Client: My target is the CRISPR-associated endoribonuclease Cas2 from a Saprospiraceae bacterium. How does the starting minibinder sit on it?

Target: MMNYFVSYDISSDRLRNRAAKTLLRLGCRRVQKSVFFAADYTPKELARLKDELHRLLYDHSEPTDSVLCIPVPRNHLPEVVWIGENEAYHQALQKEYSWLA

Starting binder: SEEERKARLREELERALEEAEENFGDLDGTSISEDMILLAYLLFSRAYESVEAGEVTIEELEAYIDSANEFNEIVERRKS

Structure prediction before any mutation:
């Protein structure tokens, strides 16, 4: 099992709202406008999540619409998810990676 | 063997991360969202640290490889 950040970039407001509802139904927690956290997902559960999002986008997406799933080891960066605030999310990411800029 | 598979996956991840690093330097003119870029940064920083530390599982290697490949595909779509 792994934890994942699930991020999407979807042009259509309607499809974007549907993607958010789909991820909430699958048990993900919203941490940013277009970023969700999937806790303790098996590879099969992640594949289903990706399949549902791809089906949503199949006929009506733009070429630039995309989904990115990023594995998060359990020991590395969980606190932003438990707070659930956009500013905490950005601060945690900037703090972790400010040395790369 | 498991060790041989791990070594192959490590090499595969390193190649995917090298491509991703080049794509990070080539984001001008793409329309990728700030959140997606920051999360990709998280991915690559953690993946590099895991490889350097040598404490990675096969499951982690496969997950990092899949994620790096997804990012590289997104950038390629945005360039064409």
């Amino acid at each position: 099992m792994m934890n994942y950040f699930v991020s999407y970039d979807i042009s259509s407001d309607r499809l974007r709202n549907r993607a958010a509802k789909t991820l909430l139904r699958l048990g993900c927690r919203r941490v940013q406008k277009s970023v969700f956290f999937a806790a303790d997902y098996t590879p099969k559960e992640l594949a289903r999540l990706k399949d549902e999002l791809h089906r949503l986008l199949y006929d009506h997406s733009e070429p630039t619409d995309s989904v990115l799933c990023i594995p998060v080891p359990r020991n590395h960066l969980p606190e932003v998810v438990w707070i659930g605030e956009n500013e905490a999310y950005h601060q945690a990411l900037q703090k972790e990676y400010s040395w790369l800029a | 063997s498991e060790e041989e598979r791990k070594a192959r996956l490590r090499e595969e991840l390193e190649r995917a991360l090298e491509e991703a690093e080049e794509n990070f330097g080539d984001l001008d003119g793409t329309s990728i969202s700030e959140d997606m870029i920051l999360l990709a940064y998280l991915l690559f920083s953690r993946a590099y640290e895991s490889v350097e530390a040598g404490e990675v599982t096969i499951e982690e290697l496969e997950a990092y490889i899949d994620s790096a490949n997804e990012f590289n595909e997104i950038v390629e779509r945005r360039k064409s």

Consultant: The structures and binding effects here all come from computation, with nothing measured. The binder's second helix lays M36, L39 and L43 on a largely hydrophobic sheet that includes target F5, V35, L68 and I70. From its third helix, S67 and E70 hydrogen-bond to the backbone of target C69, while E70 and R78 form salt bridges with target K50 and D9, respectively.

Client: What does the swap M36I do in the second helix?

Consultant: It is expected to reduce affinity. Methionine reaches target S7, Y8 and L68, whereas isoleucine meets S7 and V35. The longer, unbranched chain probably fits this patch better.

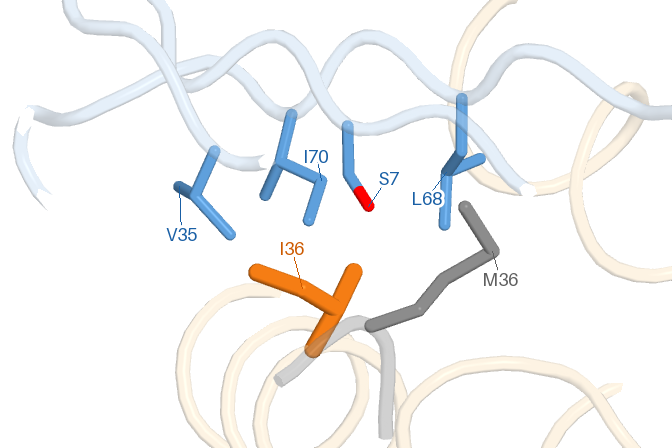
M36I near target S7, V35 and L68, with the old binder overlaid on the new pose (old side chain gray, new orange, target residues blue). Each close-up shows one of several predicted models, with close polar atoms joined by dashes; the text follows the consensus of the predictions, so the two can differ.

Client: And L39M/S67R/E70M, across both contacting helices?

Consultant: Predicted affinity falls sharply. The original residues supply hydrophobic packing, bonds to target C69 and the bridge to target K50. The variant cannot be placed reliably, so its contacts are unknown, and no single swap can be blamed.

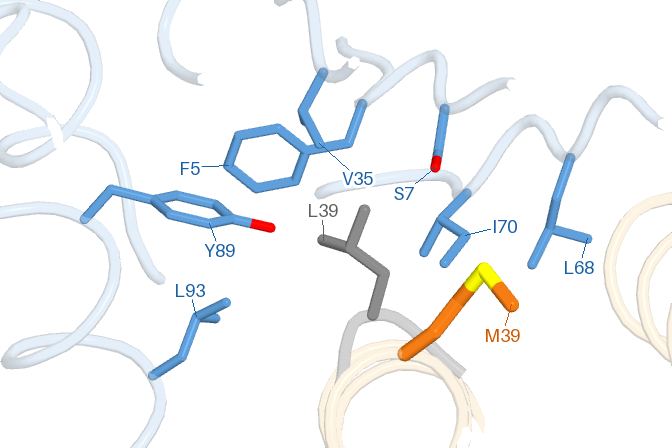
L39M near target F5, V35 and I70, with the variant overlaid on the earlier pose.

Client: What about L39Q alone?

Consultant: This should reduce affinity greatly, according to the prediction. Glutamine keeps target F5 and I70 but trades V35 for W82 as the binder shifts. A polar amide is probably costly in such oily surroundings.

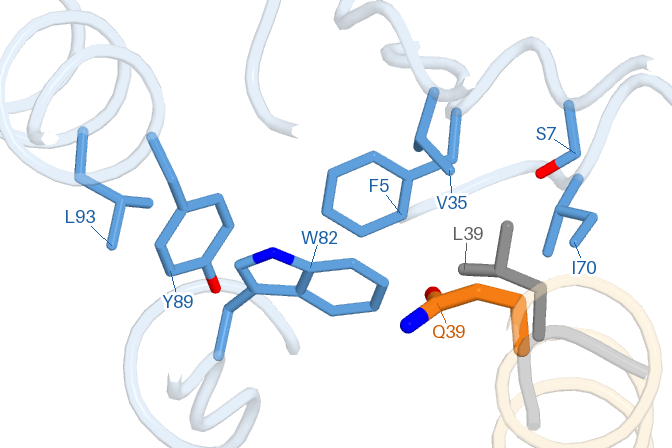
L39Q among target F5, V35, I70 and W82.

Client: How does I74L fare in the third helix?

Consultant: It is expected to reduce affinity. Isoleucine rests against target S66 and L68, and leucine retains only S66, suggesting that the location of the branch matters.

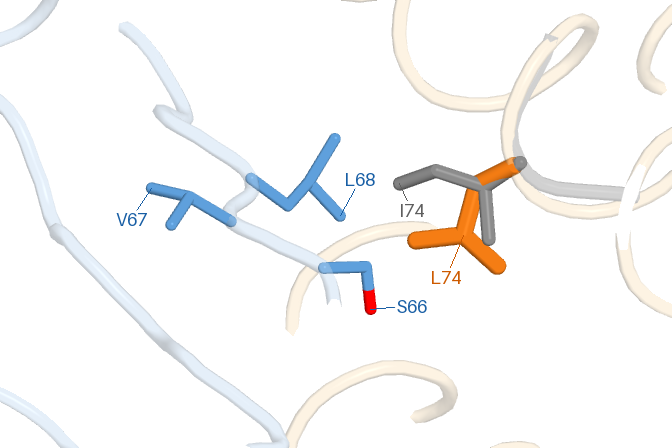
I74L beside target S66, V67 and L68.

Client: And R77K, further along?

Consultant: Expected affinity is essentially unchanged. Arginine hydrogen-bonds to the backbone of target P63, which lysine only grazes. That bond may matter little, or a new bridge from binder R46 to target E79 may compensate.

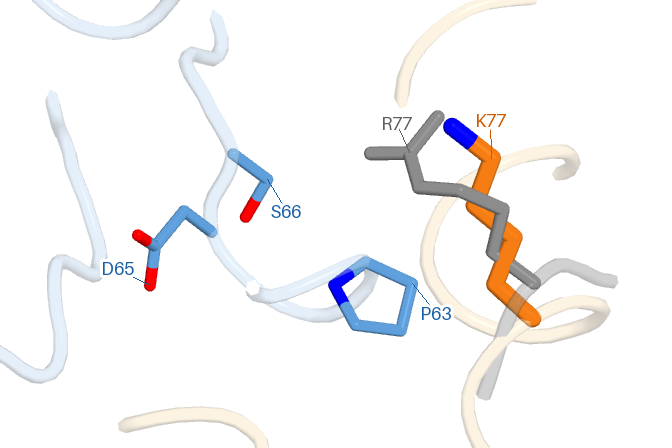
R77K near target P63, D65 and S66.

Client: What happens with L39I/Y41F/E59Q?

Consultant: Together they are expected to reduce affinity, so the start remains the running best. In the second helix, I39 keeps leucine's partners, while F41 holds target Y97 but loses L100. In the third, Q59 stays against target M2 but loses the backbone bond to M1. Their separate effects are unknown.

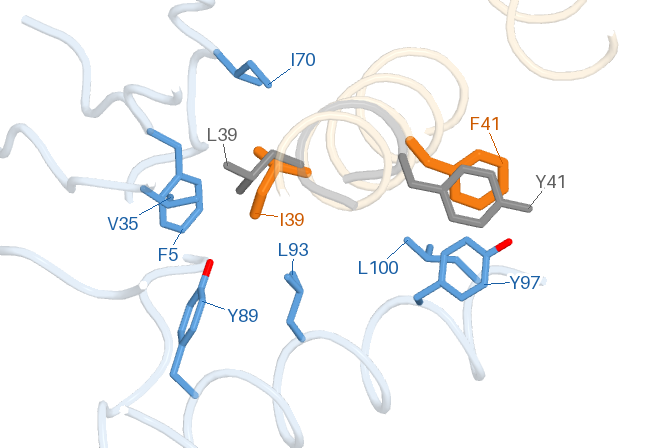
L39I and Y41F with target F5, I70, Y97 and L100.

Client: What about Y64W in the third helix?

Consultant: This swap is expected to enhance affinity, and the variant becomes the running best. Tyrosine covers target P71, while tryptophan spans P71 and P73, its broader face plausibly suiting the proline rings. The binder also shifts, bringing its L43 against target F5 and its F44 against target I70.

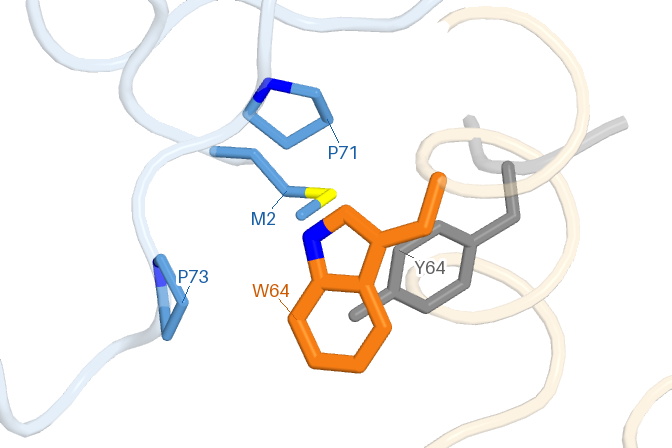
Y64W beside target M2, P71 and P73.

Client: And adding E21L/M36F/R46W?

Consultant: A large loss of affinity is predicted. In the running best, first-helix E21 meets target W99 and L100, M36 lies on the sheet, and second-helix R46 pairs with target E79. Bulky rings might crowd the interface, but the variant has no dependable pose to show that.

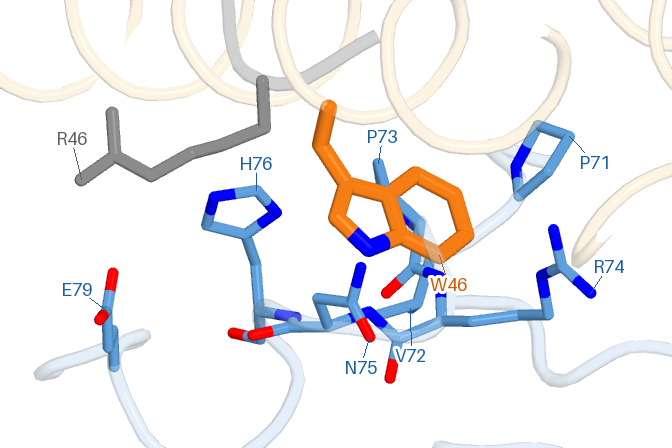
R46W near target P73, H76 and E79, with the variant overlaid on the earlier pose.

Client: What does E60L do in the third helix?

Consultant: Predicted affinity holds level, and the swap is not kept. Glutamate touches target M2 and forms a salt bridge with R74; leucine instead lies against target P71 and P73. The new packing may offset the lost charge pair.

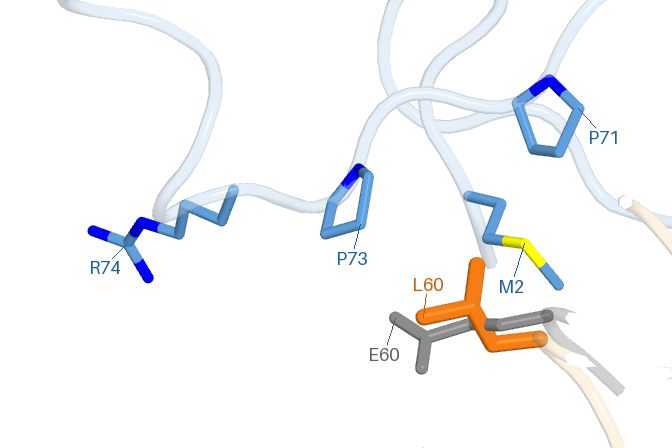
E60L among target M2, P71, P73 and R74.

Client: And L42Q in the second helix?

Consultant: It is expected to enhance affinity and joins Y64W in the running best. Leucine has no stable partner by this stage, whereas glutamine rests on target V80 and hydrogen-bonds to the V81 backbone. Its amide probably satisfies an exposed backbone group. The binder shifts too, bringing its E34 against target I83.

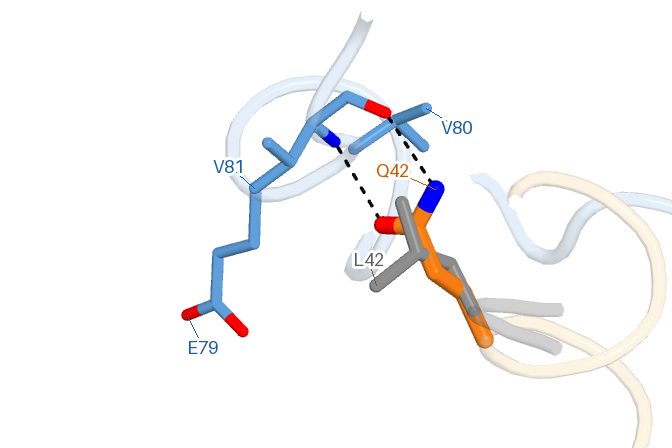
L42Q beside target E79, V80 and V81.

Client: How about S31G/E34D/R46I?

Consultant: The combination is expected to enhance affinity, and all of it is carried forward. Binder loop position 31 still only brushes target D9, and second-helix position 34 still meets target I83. I46 gives up arginine's bridge to target E79, keeps H76 and adds P73. Nonpolar packing on proline may help, but no variant isolates it.

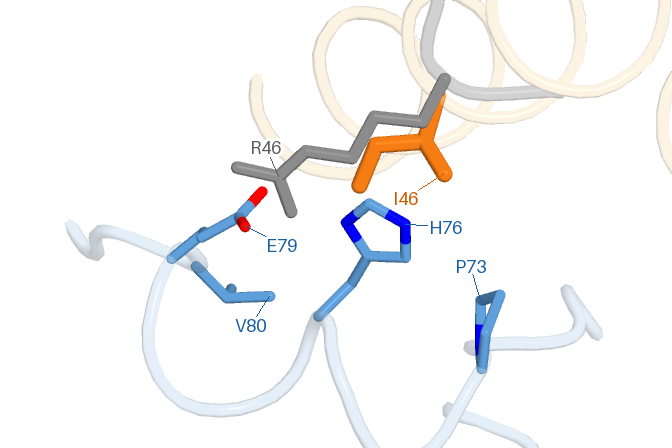
R46I near target P73, H76 and E79.

Client: What does S67A do in the third helix?

Consultant: No real change in affinity is expected, so serine stays. Alanine loses the bond to the target's C69 backbone but still touches I70, suggesting that a small side chain is enough.

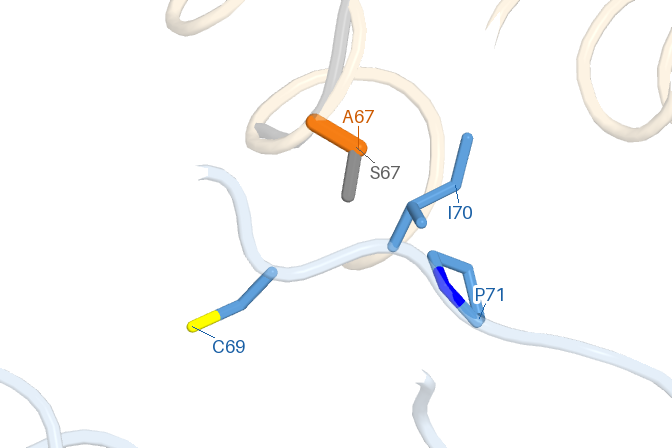
S67A beside target C69, I70 and P71.

Client: And L39M by itself?

Consultant: Modelled affinity is about the same, and leucine stays. Methionine keeps target F5, I70 and W82 and adds V6, S7, V35 and L68, while binder I46 loses target P73. Touching more residues need not mean a better fit.

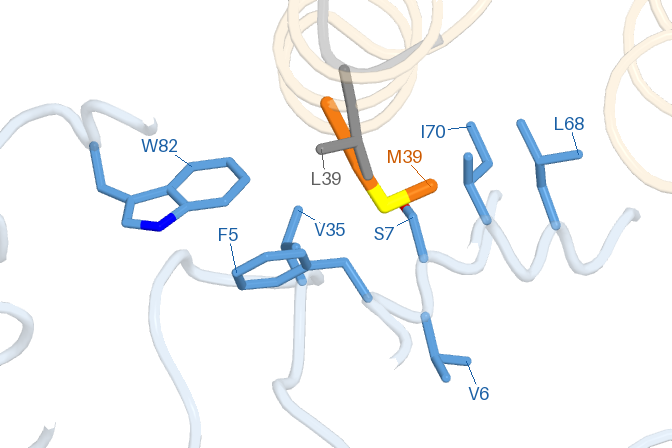
L39M among target F5, V35, L68, I70 and W82.

Client: What about E59A?

Consultant: It leaves expected affinity much as it is, and is not adopted. Alanine loses the backbone bond to target M1 and scarcely reaches M2. Contacts with this chain end probably contribute little.

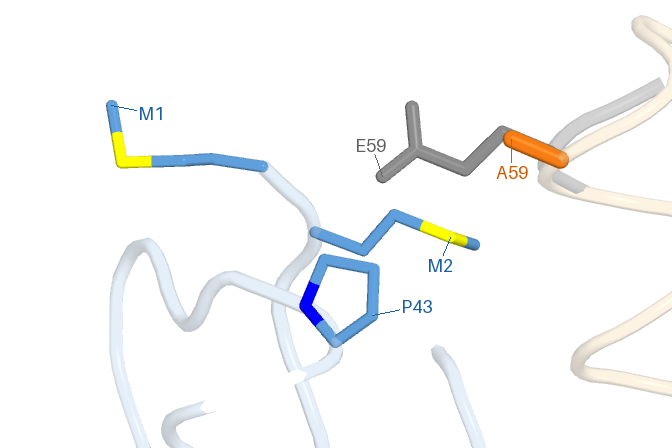
E59A near target M1, M2 and P43.

Client: How does F71L fare in the third helix?

Consultant: It is expected to reduce affinity severely. Both side chains touch target L68, so the contacts do not explain the drop. The ring may fill space or brace the binder in a way leucine cannot.

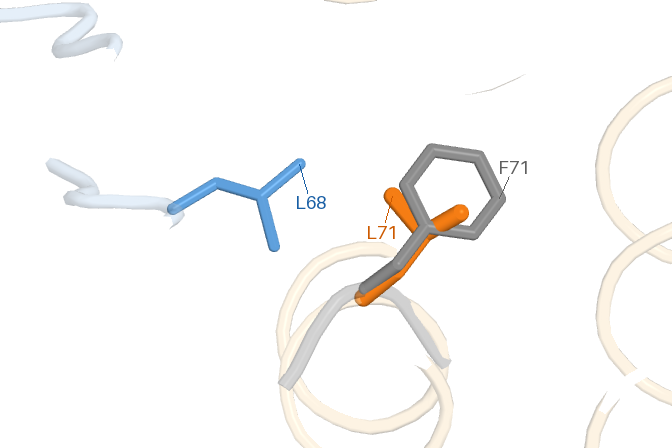
F71L beside target L68.

Client: And Q42Y?

Consultant: Affinity is predicted to drop. Tyrosine keeps target V80 and reaches I83 but loses the V81 backbone bond, while binder L38 and L39 part from target W82. Since leucine also trails glutamine here, the amide's bond probably matters.

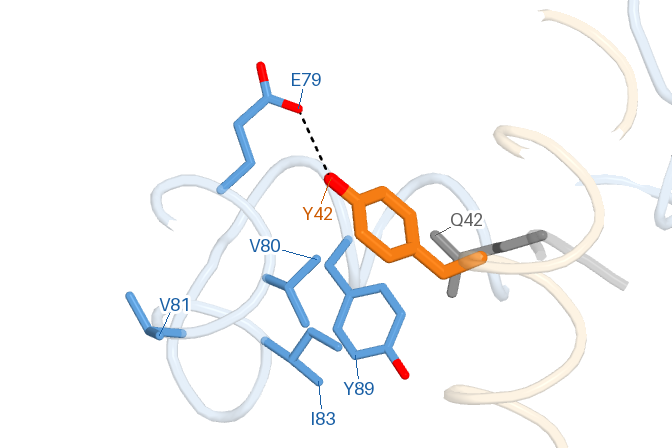
Q42Y near target V80, V81 and I83.

Client: Which design comes out best overall?

Consultant: The one carrying S31G/E34D/L42Q/R46I/Y64W. Its predicted affinity is far above the start's, and its interface is modelled with confidence.

Final binder: SEEERKARLREELERALEEAEENFGDLDGTGISDDMILLAYQLFSIAYESVEAGEVTIEELEAWIDSANEFNEIVERRKS

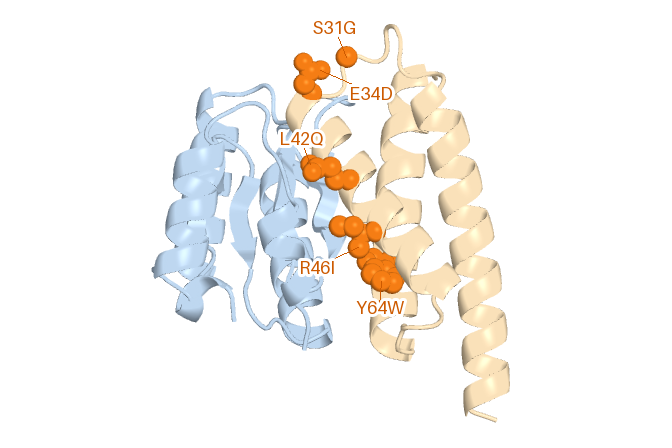
The final complex, with the target pale blue, the binder pale orange and side chains that differ from the start as orange spheres.

Client: So what does this target want from a binder?

Consultant: The predictions favor hydrophobic cover for the sheet around target F5, L68 and I70: methionine at binder position 36, leucine or methionine at 39 and phenylalanine at 71, with isoleucine nearby at 74. They also favor tryptophan at 64 across target P71 and P73, and glutamine at 42 to bond with the target's V81 backbone. Isoleucine at 46 is supported only alongside G31 and D34.

Binder E70 and R78 keep their salt bridges in the final design, though neither is tested alone, while the hydrogen bonds from binder positions 59, 67 and 77 each look dispensable. The predictions argue against a polar amide at 39, isoleucine at 36, leucine at 71 or 74, and tyrosine at 42.